# Design review: a helical minibinder for a putative pre-16S rRNA nuclease

Target, the putative pre-16S rRNA nuclease of *Prochlorococcus marinus*: MKYSKPKSKSILSLDIGTKRIGLAYCDSLFITVNILPALRREKNKNEFKTIKSHIKKLNLTGFIVGLPLDDKGRMTSQAFDCKTYGEYLFNELKLPFSFVNEHSSTWESENRFGVKKDKSGLIDSLSAKVILEQWIQEGPELKELMGNKQI

Starting binder, 91 residues: QGESEREEQRAALRSLFRELERRHRRRKEKFRERLEEAERRIEERSESPDEDEDESEEAREEIRLIRERMRQFEREFRSLKRQYDEYMRAQ

This is the structural model for those sequences.
Amino acid sequence: MKYSKPKSKSILSLDIGTKRIGLAYCDSLFITVNILPALRREKNKNEFKTIKSHIKKLNLTGFIVGLPLDDKGRMTSQAFDCKTYGEYLFNELKLPFSFVNEHSSTWESENRFGVKKDKSGLIDSLSAKVILEQWIQEGPELKELMGNKQI
Amino acid sequence: QGESEREEQRAALRSLFRELERRHRRRKEKFRERLEEAERRIEERSESPDEDEDESEEAREEIRLIRERMRQFEREFRSLKRQYDEYMRAQ
Repeated sequence: MKYSKPKSKSILSLDIGTKRIGLAYCDSLFITVNILPALRREKNKNEFKTIKSHIKKLNLTGFIVGLPLDDKGRMTSQAFDCKTYGEYLFNELKLPFSFVNEHSSTWESENRFGVKKDKSGLIDSLSAKVILEQWIQEGPELKELMGNKQI
Repeated sequence: QGESEREEQRAALRSLFRELERRHRRRKEKFRERLEEAERRIEERSESPDEDEDESEEAREEIRLIRERMRQFEREFRSLKRQYDEYMRAQ
């Protein structure tokens, strides 16, 4: 059936920077994409408590992490950091997840030069919203836990 | 130096908000098409005498949910614009 209802999914998007993490989430119909306050990144990973709280309160069922690749699609040092963080978060949350390549966003290229002076975290969370909107259109499919093999 | 960096940041923020406006308009059109398609399917089902009443109620509930989310979608963008305007004024 071409128009059968999709299973309910509400997804958290993370834009992981060196000091802050931008956050956004979508509803289960993929219509709204709301920002959340950005988090400060802590050495002790205390921000995970807030991430887990959002997941519980908003009934989020998966997450995505932006990967800032270079112009040729290669990993940058920041992308390695994002990848490490995302894999650690997956081990903590055990939710379906995927990385989303940020190379394809002209807005993100321009935004990075302007965001250095932004201490509010608004631009960080707007970046997470853009990443999530991109994912809604293009994928990739989320990877699931070992008990539910990635197909 | 500070003034040049501030103006560069303002230009980046304007470019960001224009992109968000473009995305908002594109997504609004996609949701309108999705709603029209859901309404068409309800009309097709109501023309069938063997239609399952539970399936009809599920379809009507889906339309109500889409409409509610579209209103939230518009409210979210207005809230985002207010935050942007306040941020730009503070820069």

The site joined a largely nonpolar helical surface (target W107, L122, I123, L126 and V130) to a loop and strand (target L29 to I35), with target K129 and E133 adding charge. Both binder helices lay against it.

All structures and binding effects here came from computation, not measurement. Each step modified the working design, meaning the best so far. Target residues are labeled as such, and all others are the binder's.

## The target's I31 loop and L126 helix

Step 1 made K30→Y + L65→F. K30, on helix 1, had grazed target Q137, and L65, on helix 2, had grazed target L29. The pair was a large downgrade to predicted binding. No reliable bound arrangement emerged, so contacts could not show whether either aromatic ring was responsible.

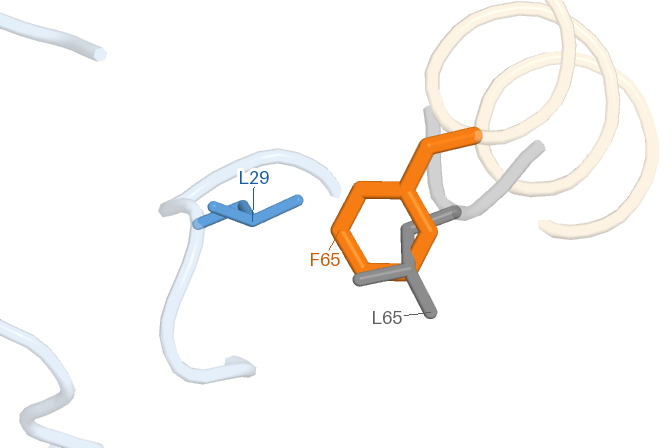
L65→F beside target L29, with the old side chain gray, the new one orange and target residues blue. Here and below, any dashes link polar atoms that lie close in one sampled model; the text counts only contacts that most of the models share.

Step 2 made L20→I + E58→Q. L20, on helix 1, had rested on target L126, K129 and V130, while E58, on helix 2, had no lasting contact. When the pair was modeled, the complex was stabilized, and this became the working design. I20 touched only target L126, Q58 stayed free, and I66 left target I31, so the contacts did not explain the gain.

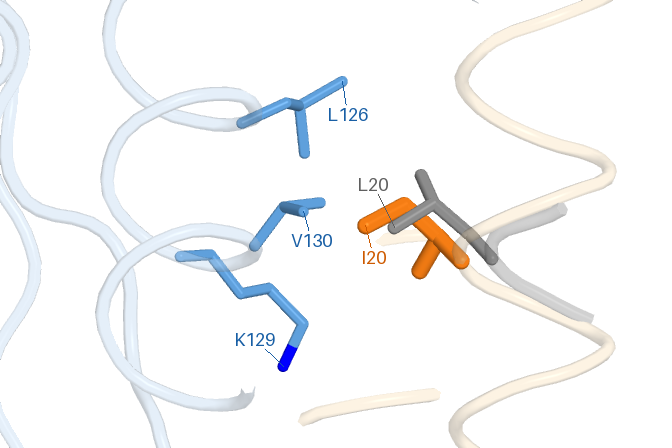
L20→I with target L126, K129 and V130.

Step 3 made L16→N + R27→M on helix 1. L16 had nestled among target W107, I123 and L126. R27 had hydrogen-bonded to the backbone of target F30 and I31 and leaned on target E133. Predicted binding worsened sharply, leaving no dependable pose. A polar amide in that nonpolar patch was a plausible cause, although methionine also could not replace arginine's hydrogen bonds.

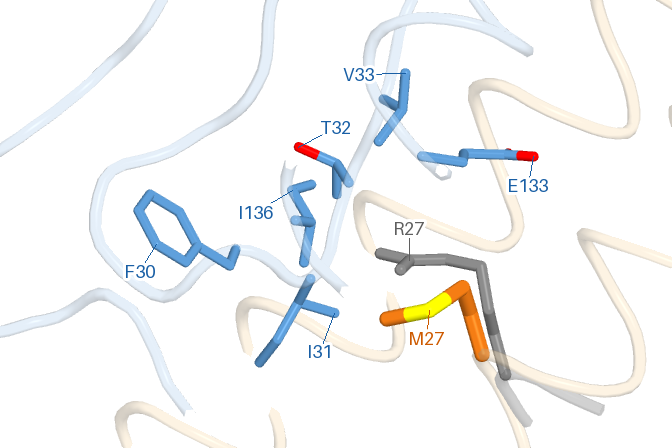
R27→M laid onto the earlier pose, near target F30, I31 and E133.

Step 4 made R27→L + R69→K. R27 had held the same loop backbone, while R69, on helix 2, had touched target I31 and formed a salt bridge with target D27. Introducing the pair gave roughly steady predicted binding, and it was not kept. The backbone bonds and that bridge disappeared, while R23 gained a bridge to target E133. Either the lost interactions mattered little or the new one compensated.

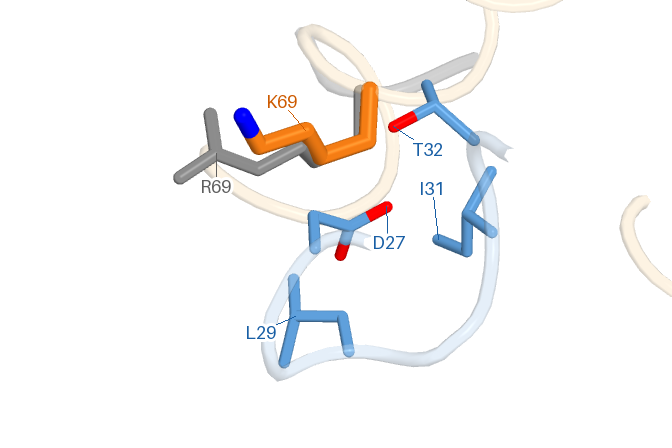
R69→K with target D27, L29, I31 and T32.

Step 5 made L13→F + R69→N. L13, on helix 1, had sat against target L122 and I123, and R69 against target D27 and I31. This was a severe downgrade in modeled binding. F13 additionally reached target L126 and N69 lost target D27, while Y87 left target L122 and L65 left target L29. Since step 4 had tolerated losing the salt bridge, crowding by F13 or the short reach of N69 seemed likelier causes.

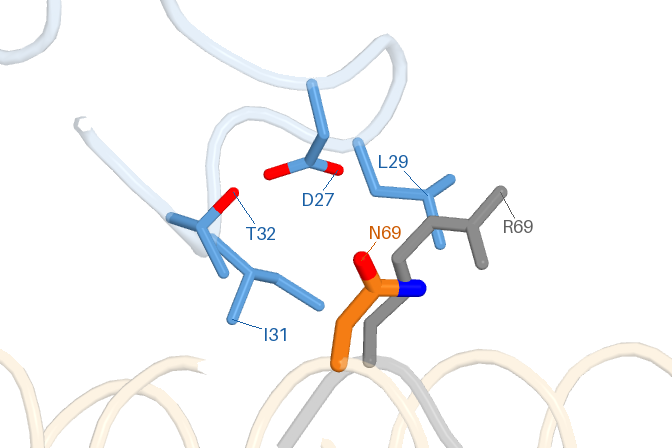
R69→N near target D27 and I31.

Step 6 made Q9→M + R69→W. Q9, early in helix 1, had touched target D118, and R69 had still paired with target D27. In the model the complex was stabilized, and both substitutions were carried forward. M9 lay along target K117 and D118, W69 met target Y3 and I31, and E5 gained a salt bridge to target K117. Added nonpolar packing may have outweighed the lost bridge and the loop hydrogen bonds given up by R27 and R34.

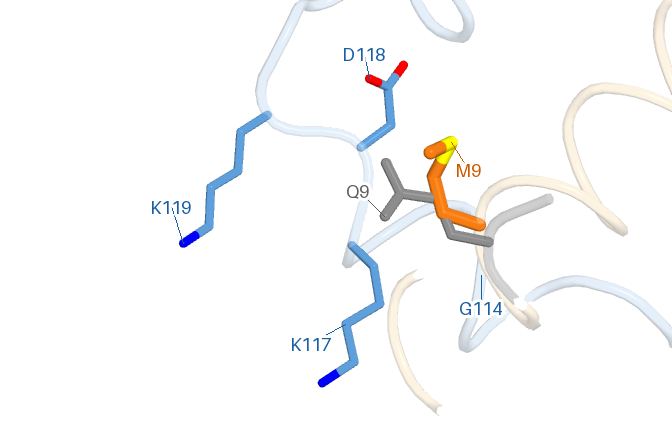
Q9→M with target G114, K117, D118 and K119.

Step 7 made A11→L + R27→P on helix 1. A11 had skimmed target N111, and R27 had bonded to the backbone of target F30. Computed binding worsened greatly, and the binder could not be placed reliably. Proline lacks the backbone hydrogen a helix needs and probably distorted helix 1, though L11 was not tested alone.

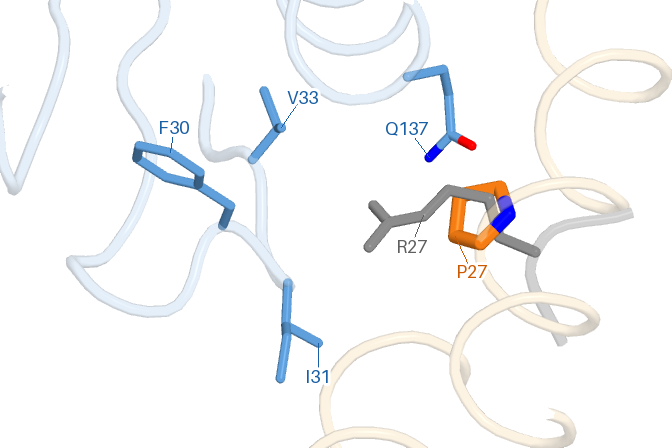
R27→P near target F30, I31, V33 and Q137.

Step 8 made L16→F + E76→N. L16 had contacted target W107, I123 and L126, and E76, on helix 2, had touched target T32. With these introduced, much looser binding was predicted. F16 kept the same partners and N76 hydrogen-bonded to target N34, but the binder shifted, and E5, M9 and L13 lost packing. The larger ring may have levered that end of helix 1 away.

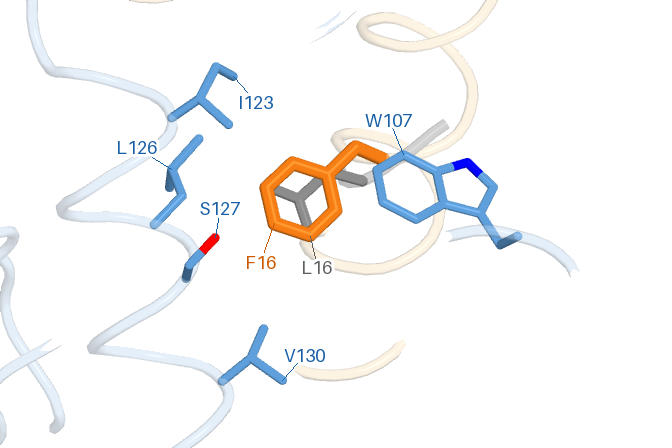
L16→F among target W107, I123, L126, S127 and V130.

Step 9 made I66→Y + F73→Q on helix 2. I66 had lacked a persistent partner, while F73 had rested on target I31. The prediction was a major downgrade, with no trustworthy pose. A polar group beside target I31, or tyrosine's bulk disturbing the binder's own packing, could have been responsible.

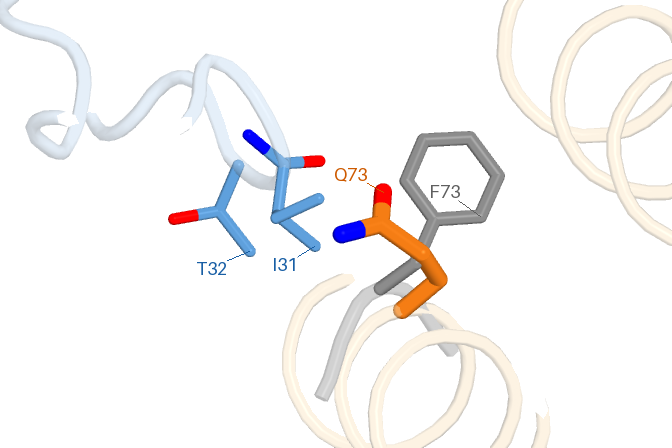
F73→Q laid onto the earlier pose, beside target I31 and T32.

Step 10 made L16→A + R27→E. L16 had occupied the patch at target W107, I123 and L126, and R27 had bonded to target F30. When modeled, the complex was strongly destabilized and had no well-defined arrangement. Alanine probably left the patch underfilled, and glutamate may have been repelled by target E133.

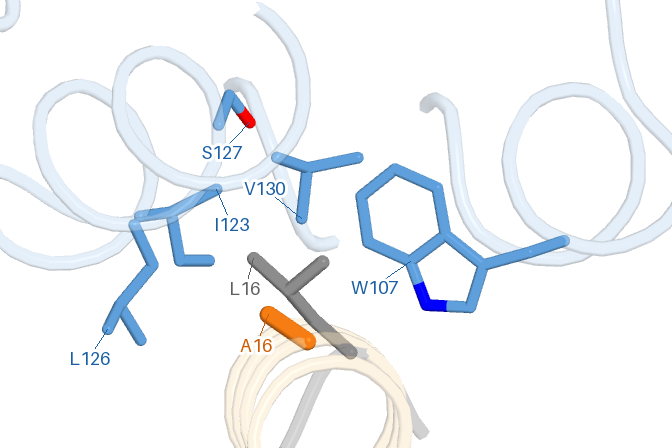
L16→A laid onto the earlier pose, facing target W107, I123 and L126.

## The helix face at target E133 and Q137

Step 11 made E8→R + R23→F on helix 1. E8 had brushed target F113 and G114, and R23 had lain against target V130. Predicted binding improved, and the pair entered the working design. R8 settled on target F113 and F23 on target E133 and Q137, while L16 added target S127 and V130, and I20 added target K129. A ring can cover the methylene groups of polar side chains, which may have helped seat helix 1.

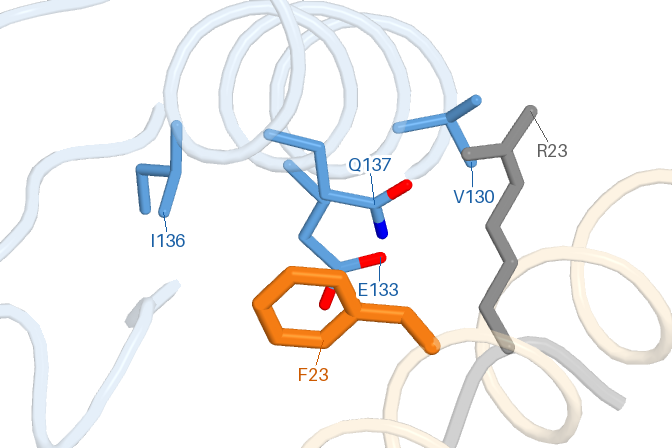
R23→F with target V130, E133, I136 and Q137.

Step 12 made F23→D + Y87→M. F23 had covered target E133 and Q137. Y87, late in helix 2, had hydrogen-bonded to target D118 and touched target S120 and L122. Introducing both gave far looser predicted binding, in a different pose. D23 scarcely reached target K129, and M87 kept only target S120. Losing both rings and placing an acid near target E133 were plausible causes.

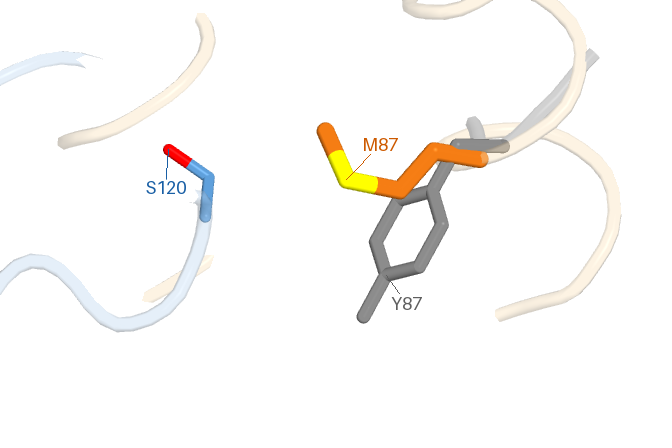
Y87→M beside target S120, with the old binder laid onto the new pose.

Step 13 made R8→H + F23→K. R8 had leaned on target F113, and F23 on target E133 and Q137. This amounted to a downgrade in predicted binding. Both new residues made only glancing contact, and L16 lost target S127 and V130. Lysine formed no salt bridge with target E133, suggesting that packing mattered more here than complementary charge.

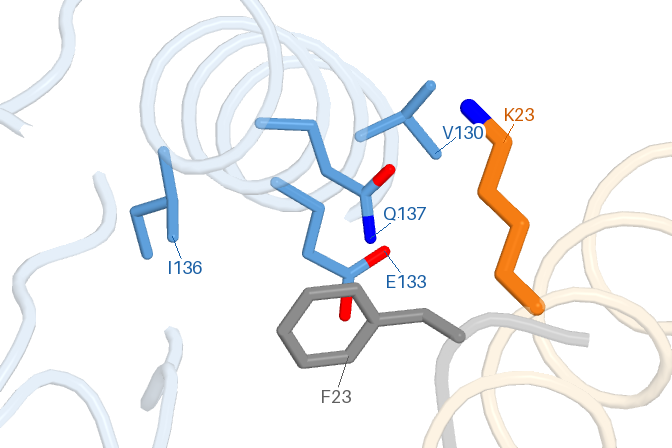
F23→K near target V130, E133 and Q137.

Step 14 made F23→Y + Q58→W. F23 had again rested on target E133 and Q137, while Q58 had no regular partner. The modeled complex was greatly destabilized, without a credible pose to explain why. The cost of the added hydroxyl could not be separated from that of a bulky tryptophan on helix 2.

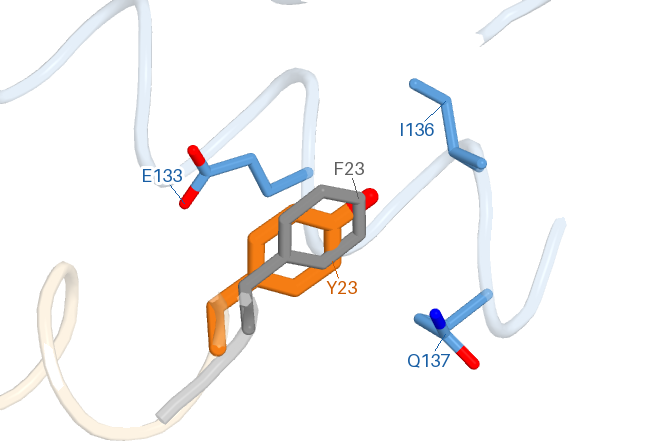
F23→Y with target E133, I136 and Q137.

## The target's W107 helix, I35 strand and L122 patch

Step 15 made L16→I + E76→Y. L16 had spanned target W107, I123, L126, S127 and V130, and E76 had touched target T32. Binding worsened in the prediction. I16 lost target I123, although Y76 lay along the strand and hydrogen-bonded to the backbone of target V33 and I35. Isoleucine's branching may have fitted less well, but the loss of the acid near target K129, shared with step 8, could also have mattered.

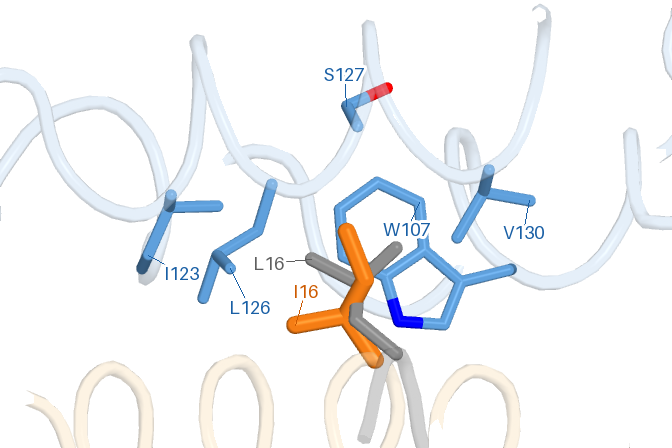
L16→I among target W107, I123, L126, S127 and V130.

Step 16 made S15→Y + F73→A. S15, on helix 1, had just reached target W107, and F73 had pressed on target I31. Introducing them gave tighter predicted binding, and both were kept. Y15 lay against target W107 and hydrogen-bonded to target E108. A11 also met target W107, while L16 left it, and Q72 picked up target I31 as A73 largely withdrew. Tyrosine's ring and hydroxyl probably suited this aromatic and acidic surface, while the ring at position 73 appeared dispensable.

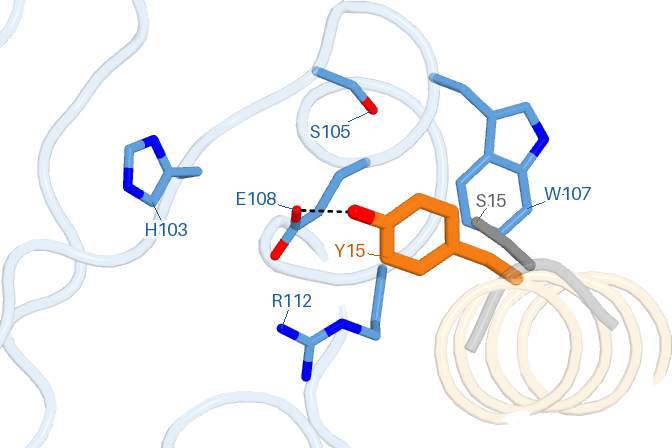
S15→Y with target H103, S105, W107, E108 and R112.

Step 17 made A12→R + Y87→W. A12, on helix 1, had lightly touched target W107 and I123, and Y87 had rested on target S120 and L122. The pair was about neutral for predicted binding and was not adopted. R12 formed a salt bridge with target E108, and W87 hydrogen-bonded to target D118 and covered target L122 and I123. These gains may have been offset because R12 approached the like-charged target R112 and Y15 lost its hydrogen bond.

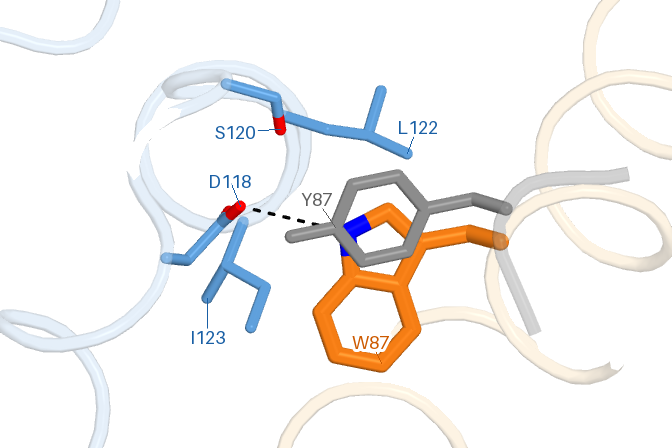
Y87→W with target D118, S120, L122 and I123.

Step 18 made L80→N + Q83→A on helix 2. L80 had fitted among target I35, L126 and K129, while Q83 had grazed target I35 and L122. When these were modeled, the complex was destabilized, so the working design stood. N80 made only faint contact and Y15 lost target E108, although A83 met target L122. Asparagine was probably too polar to replace leucine there.

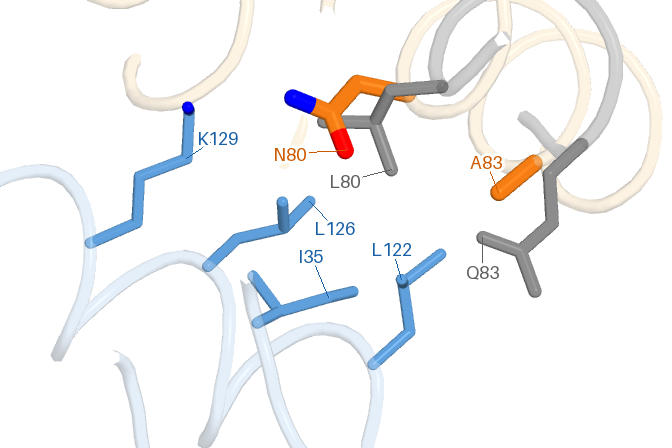
L80→N + Q83→A with target I35, L122, L126 and K129.

## The whole interface

The best design came from step 16 and was predicted to bind far better than the start. It carried E8→R + Q9→M + S15→Y + L20→I + R23→F + E58→Q + R69→W + F73→A.

Final sequence: QGESERERMRAALRYLFREIERFHRRRKEKFRERLEEAERRIEERSESPDEDEDESEQAREEIRLIREWMRQAEREFRSLKRQYDEYMRAQ

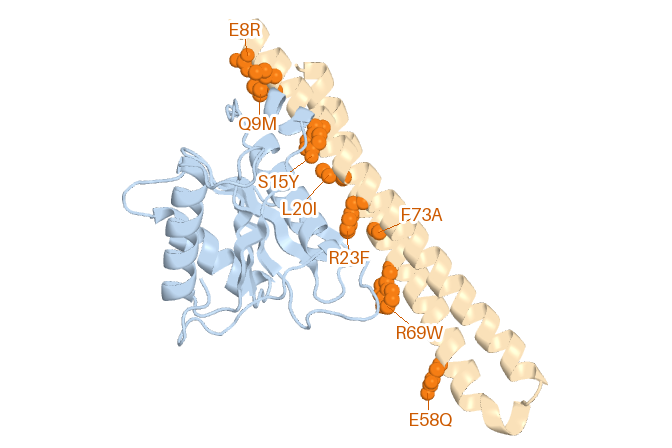
The final complex, with the target pale blue, the binder pale orange and side chains that differ from the start as orange spheres.

The predictions favored medium-sized aliphatic side chains at L13, L16, I20 and L80 over the surface around target I123 and L126. Around that core they favored aromatics: Y15 at target W107 and E108, F23 at target E133 and Q137, W69 at target L29 and I31, and tyrosine or tryptophan at position 87 near target L122. M9 extended the packing, while E5 and E76 formed salt bridges with target K117 and K129, respectively.

They disfavored designs that changed leucine's size or shape at 16, enlarged 13, put polar residues at 16 or 80, or replaced E76. The same held for charge at 23 and for proline or an acid at 27. Extra contacts alone did not ensure better predicted binding, and because substitutions always came in pairs, each single-position preference remained an inference.